# Refining a nanobody against a bacterial DUF4160 protein

The target was a bacterial DUF4160 domain-containing protein, and the binder was a 116-residue nanobody.

Target sequence: MPTILNINGFRFVIWPSDHEPPHVHVFKGKGEAKVYIGSGEMAPSFVLIHDLTKREARQIWDIVAEHQNQLLNAWEGIHGNLDN

Starting nanobody: QVQLQESGGGLVQAGGSLRLSCVASGRSISDDAVVWFRQAPGKERKFVAAIGDRVTSYAESVKGRFTISRDNAKNTVHLQMNSLKPEDTAVYYCHSLDFETLEQYWGKGTQVTVSS

This is the structural model for those sequences.
């Protein structure tokens, strides 16, 4: 299970079994979130948040936005062409 | 009742500037991700710019020309639009996402018209 990023205690994971649209799973302790990564034409957006504070959610959003291209490249590397 | 109100739109010649504001009432948006979208007639709504806590993101078509910023003391987010082009003509919408509840809020939009 590839961890793509590990920043500020958050682990950002893309699972091979995940389906479009491109998203990342985020874990910290008991907390988890699912975030659509977005693109150069779409901002990141949350799908779910569980056992995370508002401050943690803000940090996650900023990290996904700041690393959007890296996360999209990782998604494509795991799932191949996004058109598929 | 939560409301987002956009302002600052209008008619401007190509190459000009406008500053849009999105003022929230009924709740604080200081903890939200705030996003500007735009919709030209007959087109789909498209992403323009977003601001989180300290990170900003821009559509490629506006990078270097538009700047998003926030003034939390006034519960307001701004979009500074420079070097405007006719293709920037659209209704501009402000959107916020409550990170705690995942509720989304939209403004009614403000018209920007850029003439050549």
């Amino acid at each position: 299970m590839p961890t793509i990023l590990n920043i500020n205690g958050f682990r950002f994971v893309i699972w091979p079994s995940d389906h479009e649209p491109p998203h990342v799973h985020v874990f910290k302790g008991k907390g988890e979130a699912k975030v659509y990564i977005g693109s150069g034409e779409m901002a990141p957006s949350f799908v779910l948040i569980h056992d995370l504070t508002k401050r943690e959610a803000r940090q996650i959003w900023d990290i996904v936005a700041e690393h959007q291209n890296q996360l999209l490249n990782a998604w494509e590397g795991i799932h191949g062409n996004l058109d598929n | 009742q939560v409301q987002l109100q956009e302002s600052g739109g209008g008619l401007v010649q190509a190459g000009g500037s406008l500053r849009l504001s999105c003022v929230a009432s009924g709740r604080s948006i200081s903890d939200d991700a705030v996003v500007w979208f735009r919709q030209a007639p007959g087109k789909e709504r498209k992403f323009v710019a977003a601001i989180g806590d300290r990170v900003t993101s821009y559509a490629e078509s506006v990078k270097g020309r538009f700047t998003i910023s926030r003034d939390n003391a006034k519960n307001t987010v701004h979009l500074q639009m420079n070097s405007l082009k006719p293709e920037d003509t659209a209704v501009y919408y402000c959107h916020s996402l409550d990170f705690e509840t995942l509720e989304q809020y939209w403004g009614k939009g403000t018209q920007v018209t850029v003439s050549s």

The target's site combined a helical face (Lys54, Ala57, Arg58, Trp61, Asp62, Ala65, Glu66 and Gln68), the strand residues Phe46 and Ile49, and a loop from Gly40 to Pro44. Numbering runs sequentially along each chain and follows no antibody scheme.

Every structure and binding outcome here was computed rather than measured. A script chose the substitutions and applied them to the best design so far, the incumbent, which was replaced only when a variant improved on it.

## 1. Asp53 to Tyr

Asp53, in the binder's CDR2 loop, lay against target Arg58 and made a backbone hydrogen bond to target Asp62, close to that residue's like charge. For the Tyr variant, predicted binding was about the same. Tyrosine kept both contacts, so the repulsion it removed had probably cost little.

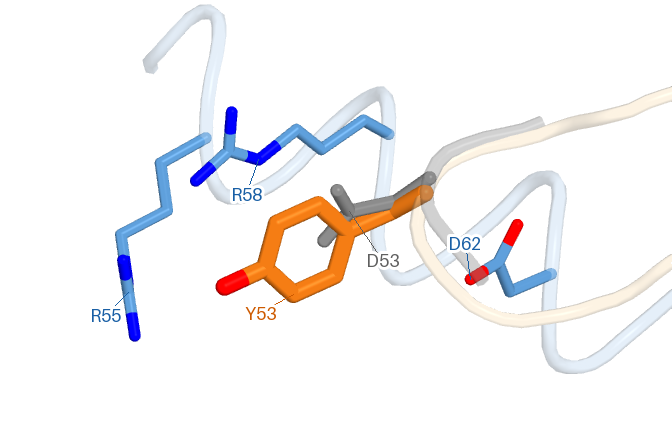
Asp53 to Tyr, with the old side chain in gray, the new one in orange, and target Arg55, Arg58 and Asp62 in blue. The close-ups each come from a single predicted structure, whose polar contacts are dashed; the description keeps to bonds found in a majority of the models.

## 2. Ile51 to Met

Ile51 in CDR2 only grazed target Trp61. Relative to the incumbent, modelled binding was essentially unchanged. Methionine was just as peripheral. Elsewhere, binder Asp31 and Asp53 gained polar contacts with target Arg58, while binder Glu100 lost its salt bridge to target Lys54.

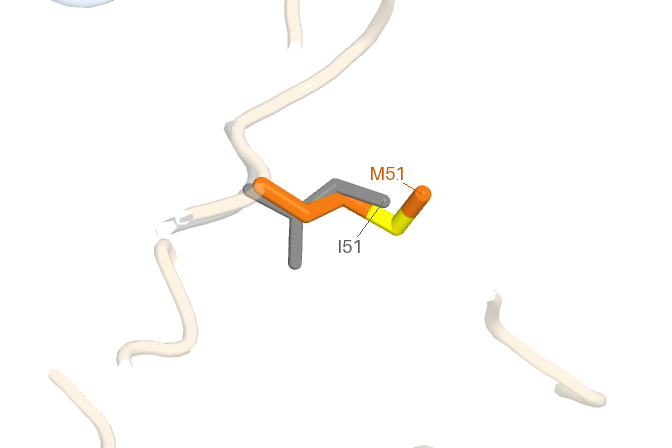
Ile51 to Met, with no target residue close enough to be drawn.

## 3. Ala33 to Gln

Ala33 in CDR1 rested against target Trp61. The binder with Gln was predicted to underperform the incumbent by a wide margin, and it could not be placed reliably on the target. A polar amide may be costly to bury beside that aromatic ring without hydrogen-bond partners.

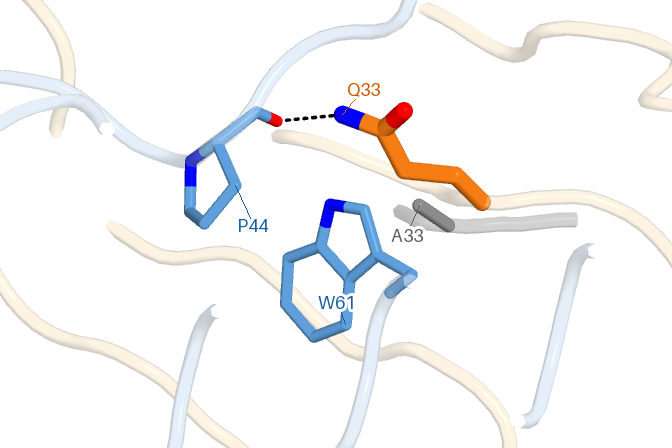
Ala33 to Gln, with target Pro44 and Trp61.

## 4. Val55 to Phe and Phe99 to His

Val55 in CDR2 touched target Asp62, Ala65 and Glu66, while Phe99 in CDR3 sat among target Phe46, Ala57, Arg58 and Trp61. Predicted affinity fell sharply after these substitutions, leaving no trustworthy bound structure. Phenylalanine may have crowded the helix, or histidine may have been too polar for its largely hydrophobic pocket. Neither was tested alone.

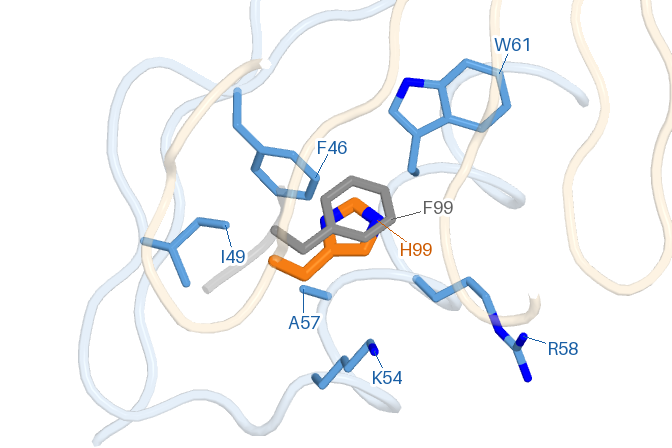
Phe99 to His, with target Phe46, Ile49, Ala57, Arg58 and Trp61.

## 5. Gly52 to His

Gly52 in CDR2 made glancing contact with target Trp61 and Asp62. For the His variant, the computed interface was far worse and its geometry uncertain. Glycine fits tight spaces and permits unusual backbone angles, and either property could have mattered this close to the helix.

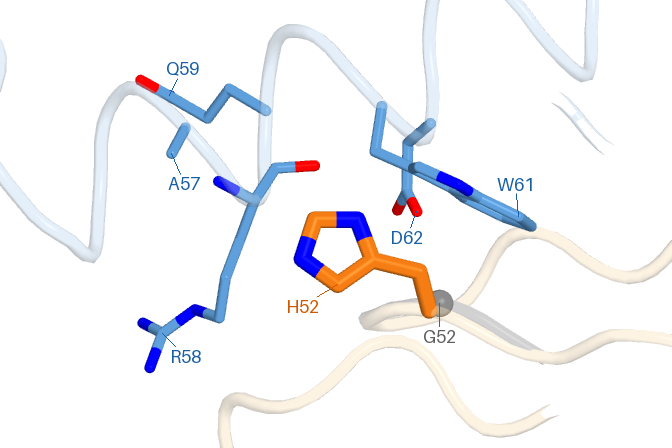
Gly52 to His, laid onto the incumbent's pose, with target Ala57, Arg58, Gln59, Trp61 and Asp62.

## 6. Phe99 to Tyr

Binder Phe99 occupied the pocket formed by target Phe46, Ala57, Arg58 and Trp61. Relative to the incumbent, predicted binding improved, and Tyr99 was carried forward.

In this model, tyrosine traded contact with target Trp61 for target Ile49, and binder Leu97 came to rest on target Phe46. Tyrosine keeps the aromatic ring and extends it with a hydroxyl, which may have seated CDR3 better against the strand residues.

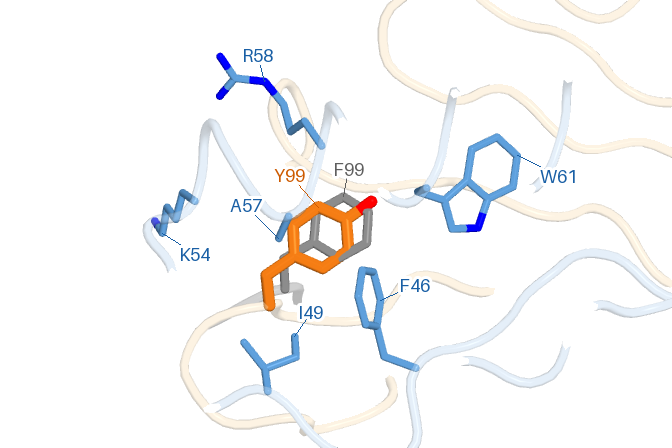
Phe99 to Tyr, with target Phe46, Ile49, Ala57, Arg58 and Trp61.

## 7. Ile51 to Ser and Asp53 to Gly

Binder Ile51 brushed target Trp61, and binder Asp53 engaged target Arg58 and Asp62. The binder with both substitutions was predicted to fall far short of the incumbent, with no dependable placement. Losing a hydrophobic side chain while gaining a flexible glycine could have loosened CDR2, though their separate effects are unknown.

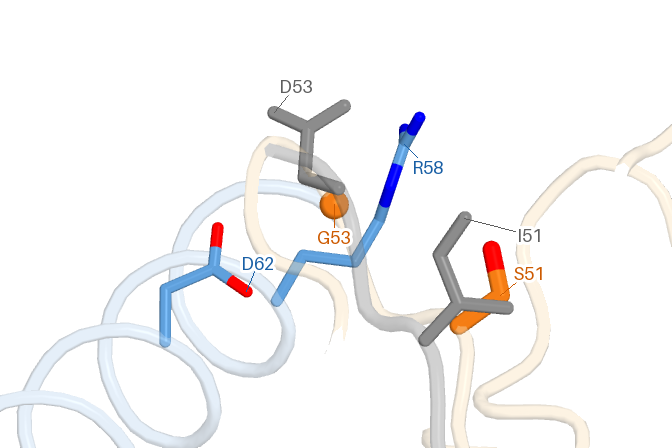
Ile51 to Ser and Asp53 to Gly, with target Arg58 and Asp62.

## 8. Val55 to Ala and Ser57 to Leu

In CDR2, Val55 lay against target Asp62, Ala65 and Glu66, whereas Ser57 had no consistent partner. Predicted affinity improved after the pair, and both substitutions joined the incumbent.

Binder Ala55 gave up target Ala65 but made a backbone hydrogen bond to target Asp62. Binder Leu57 reached target Pro44, Ala65 and Gln68, and binder Asp53 gained a salt bridge to target Arg58. Leucine plausibly covered surface that serine had left open, although this trial alone could not divide the credit.

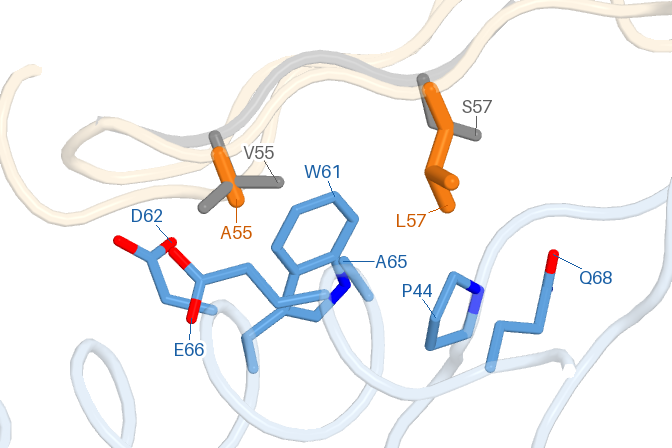
Val55 to Ala and Ser57 to Leu, with target Pro44, Asp62, Ala65, Glu66 and Gln68.

## 9. Glu100 to Ala

Glu100 in CDR3 leaned on target Lys54 and formed a salt bridge with it. For the Ala variant, modelled binding was hardly different. Alanine scarcely reached the lysine, suggesting that the bridge was dispensable, as often happens when water competes for both charges.

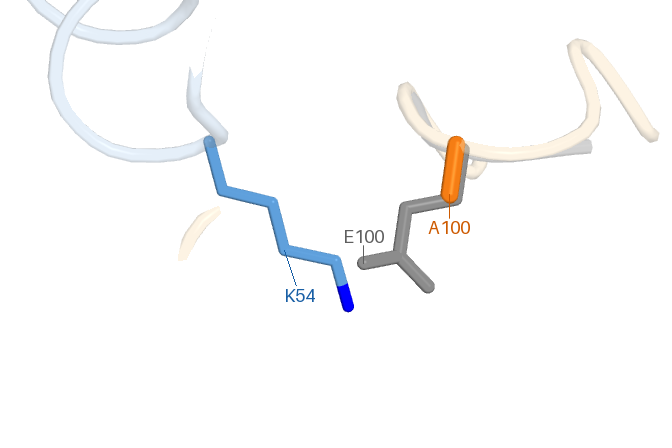
Glu100 to Ala, with target Lys54.

## 10. Ala50 to Tyr

Ala50 in CDR2 sat against target Trp61. Relative to the incumbent, computed binding deteriorated severely, and no convincing complex emerged. A space that suited a methyl group probably could not hold an aromatic ring.

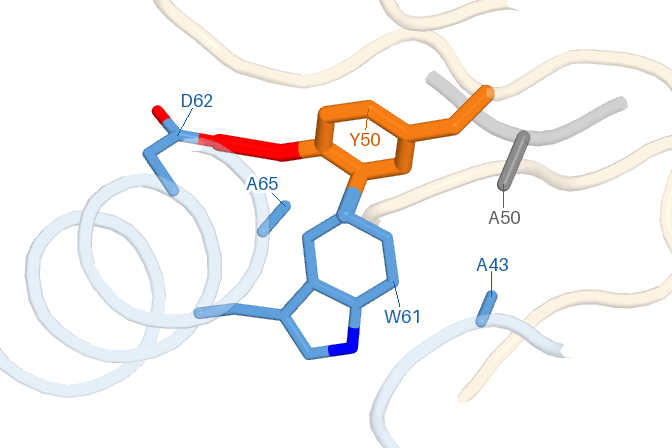
Ala50 to Tyr, with target Ala43, Trp61, Asp62 and Ala65.

## 11. Glu100 to Ser and Leu102 to Gly

In CDR3, Glu100 paired with target Lys54, and Leu102 covered target Ile49. The binder with both substitutions was predicted to underperform the incumbent.

Serine only skimmed the lysine, glycine made no lasting contact, and binder Asp31 lost its packing against target Arg58. Since alanine had been tolerated at position 100, losing leucine's hydrophobic contact is the likelier cause, though that change was not isolated.

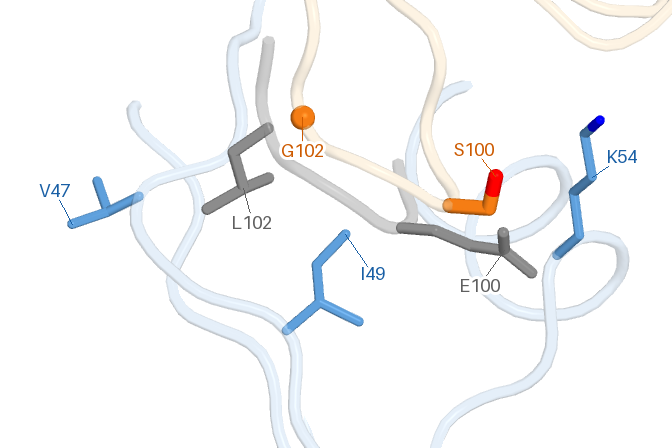
Glu100 to Ser and Leu102 to Gly, with target Val47, Ile49 and Lys54.

## 12. Ala50 to Val and Ile51 to Leu

Binder Ala50 pressed on target Trp61, which binder Ile51 touched only lightly. Expected affinity dropped steeply after these substitutions, and the binding geometry became unreliable. Crowding at position 50 would fit both this result and the tyrosine trial, but the leucine may also have contributed.

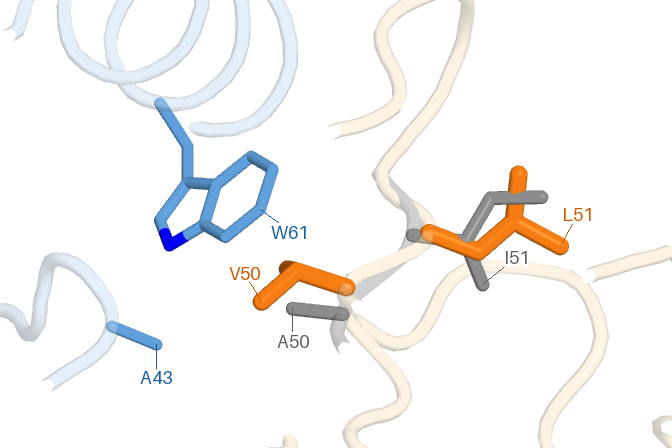
Ala50 to Val and Ile51 to Leu, with target Ala43 and Trp61.

## 13. Ala55 to Val

Binder Ala55 touched target Asp62 and Glu66, with a backbone hydrogen bond to the former. For the variant restoring Val, the interface was predicted to bind about as well. Valine regained target Ala65 and lost the hydrogen bond. With the two residues apparently interchangeable, binder Leu57 probably supplied the gain in trial 8.

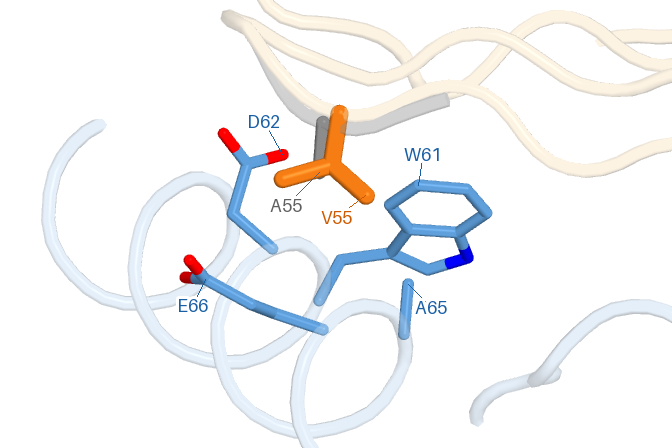
Ala55 to Val, with target Trp61, Asp62, Ala65 and Glu66.

## 14. Ala59 to Asn

Ala59 in CDR2 just reached target Gly40 and Glu41. Relative to the incumbent, predicted binding stayed about level. Asparagine donated or accepted a hydrogen bond with target Glu41, but binder Asp53 lost its salt bridge and binder Ala55 its backbone hydrogen bond, perhaps cancelling any benefit.

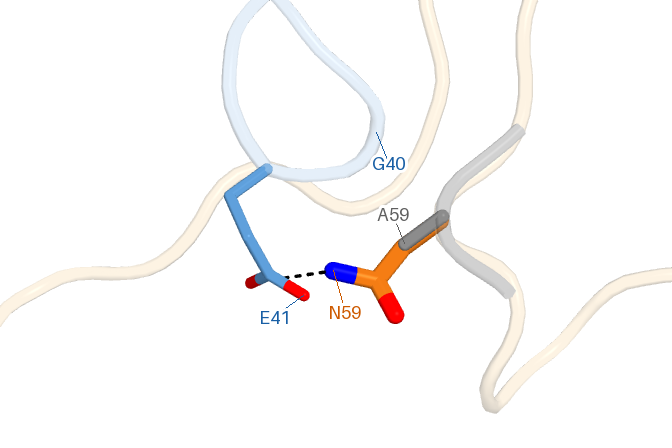
Ala59 to Asn, with target Gly40 and Glu41.

## 15. Ala33 to Leu

Binder Ala33 offered target Trp61 a single methyl group. The binder with Leu was predicted to outbind the incumbent and replaced it.

Leucine stayed on the tryptophan, and binder Leu102 gained contact with target Phe46. Binder Val35 and Leu57 lost contact with target Ala43 and Ala65, respectively. Similarly sized glutamine had fared badly here, so the gain probably reflected added hydrophobic surface against the ring.

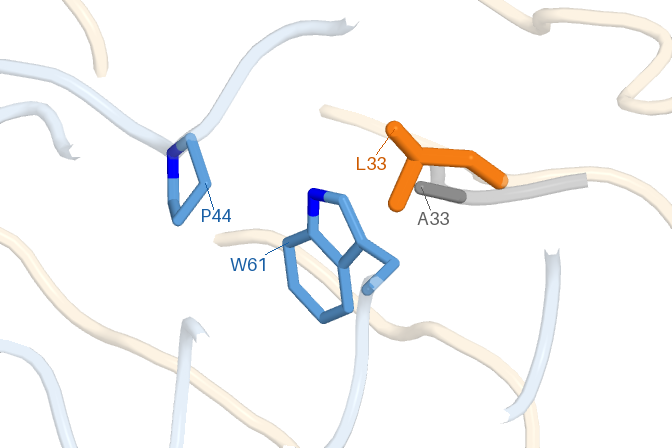
Ala33 to Leu, with target Pro44 and Trp61.

## 16. Asp53 to Glu

Binder Asp53 held a salt bridge to target Arg58 and a backbone hydrogen bond to target Asp62. Predicted affinity was essentially unchanged after the substitution. Glutamate reproduced those contacts, including the nearby like charge, so its extra length apparently added little.

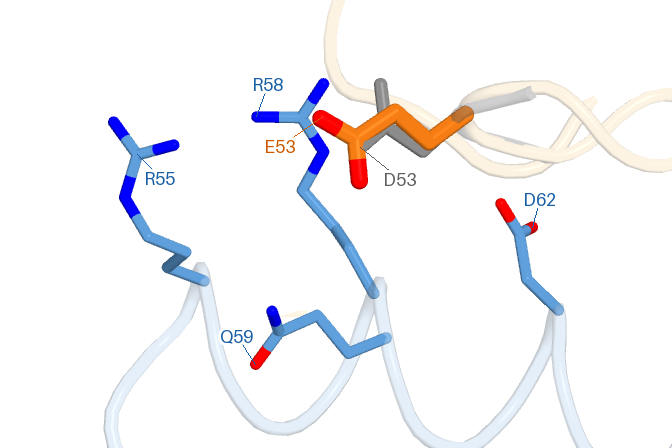
Asp53 to Glu, with target Arg55, Arg58, Gln59 and Asp62.

## The final design

The best design carried Ala33 to Leu, Val55 to Ala, Ser57 to Leu and Phe99 to Tyr. Its predicted binding was far better than the starting nanobody's, and its interface was modelled with confidence.

Final sequence: QVQLQESGGGLVQAGGSLRLSCVASGRSISDDLVVWFRQAPGKERKFVAAIGDRATLYAESVKGRFTISRDNAKNTVHLQMNSLKPEDTAVYYCHSLDYETLEQYWGKGTQVTVSS

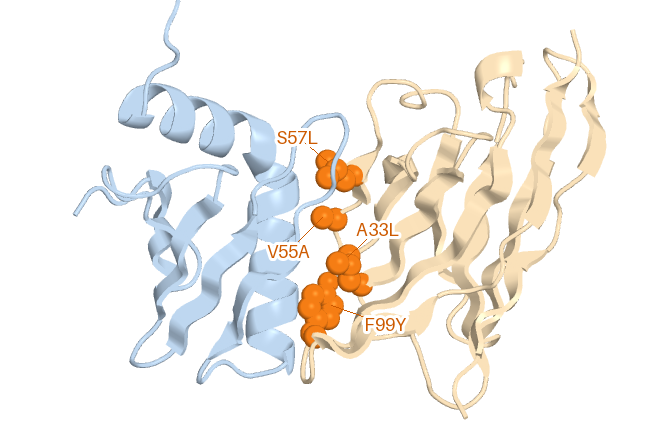
The whole final complex, with the target in pale blue, the binder in pale orange and the side chains that differ from the start as orange spheres.

## What this target wants from a binder

The predictions favored hydrophobic side chains fitted closely around target Trp61: leucine at binder position 33, a small alanine at 50 and tyrosine at 99. In the final model, that tyrosine touched target Phe46, Ala57, Arg58 and Trp61. Around this core, binder Leu102 covered target Phe46 and Ile49, and binder Leu57 met target Pro44. Framework Phe47, never varied, lay along target Glu41 to Ala43.

Polar contacts completed the interface. Binder Asp31, also untested, formed salt bridges with target Lys54 and Arg58, and binder residues 53 to 55 made backbone hydrogen bonds to target Asp62. The models tolerated Asp, Glu or Tyr at binder position 53, Ala or Val at 55, and Glu or Ala at 100.

The predictions argued against polar glutamine at binder position 33 and against bulk at 50 or 52. Less certainly, because the substitutions came in pairs, they also disfavored Phe55 with His99, Ser51 with Gly53, and stripping away the Leu102 side chain.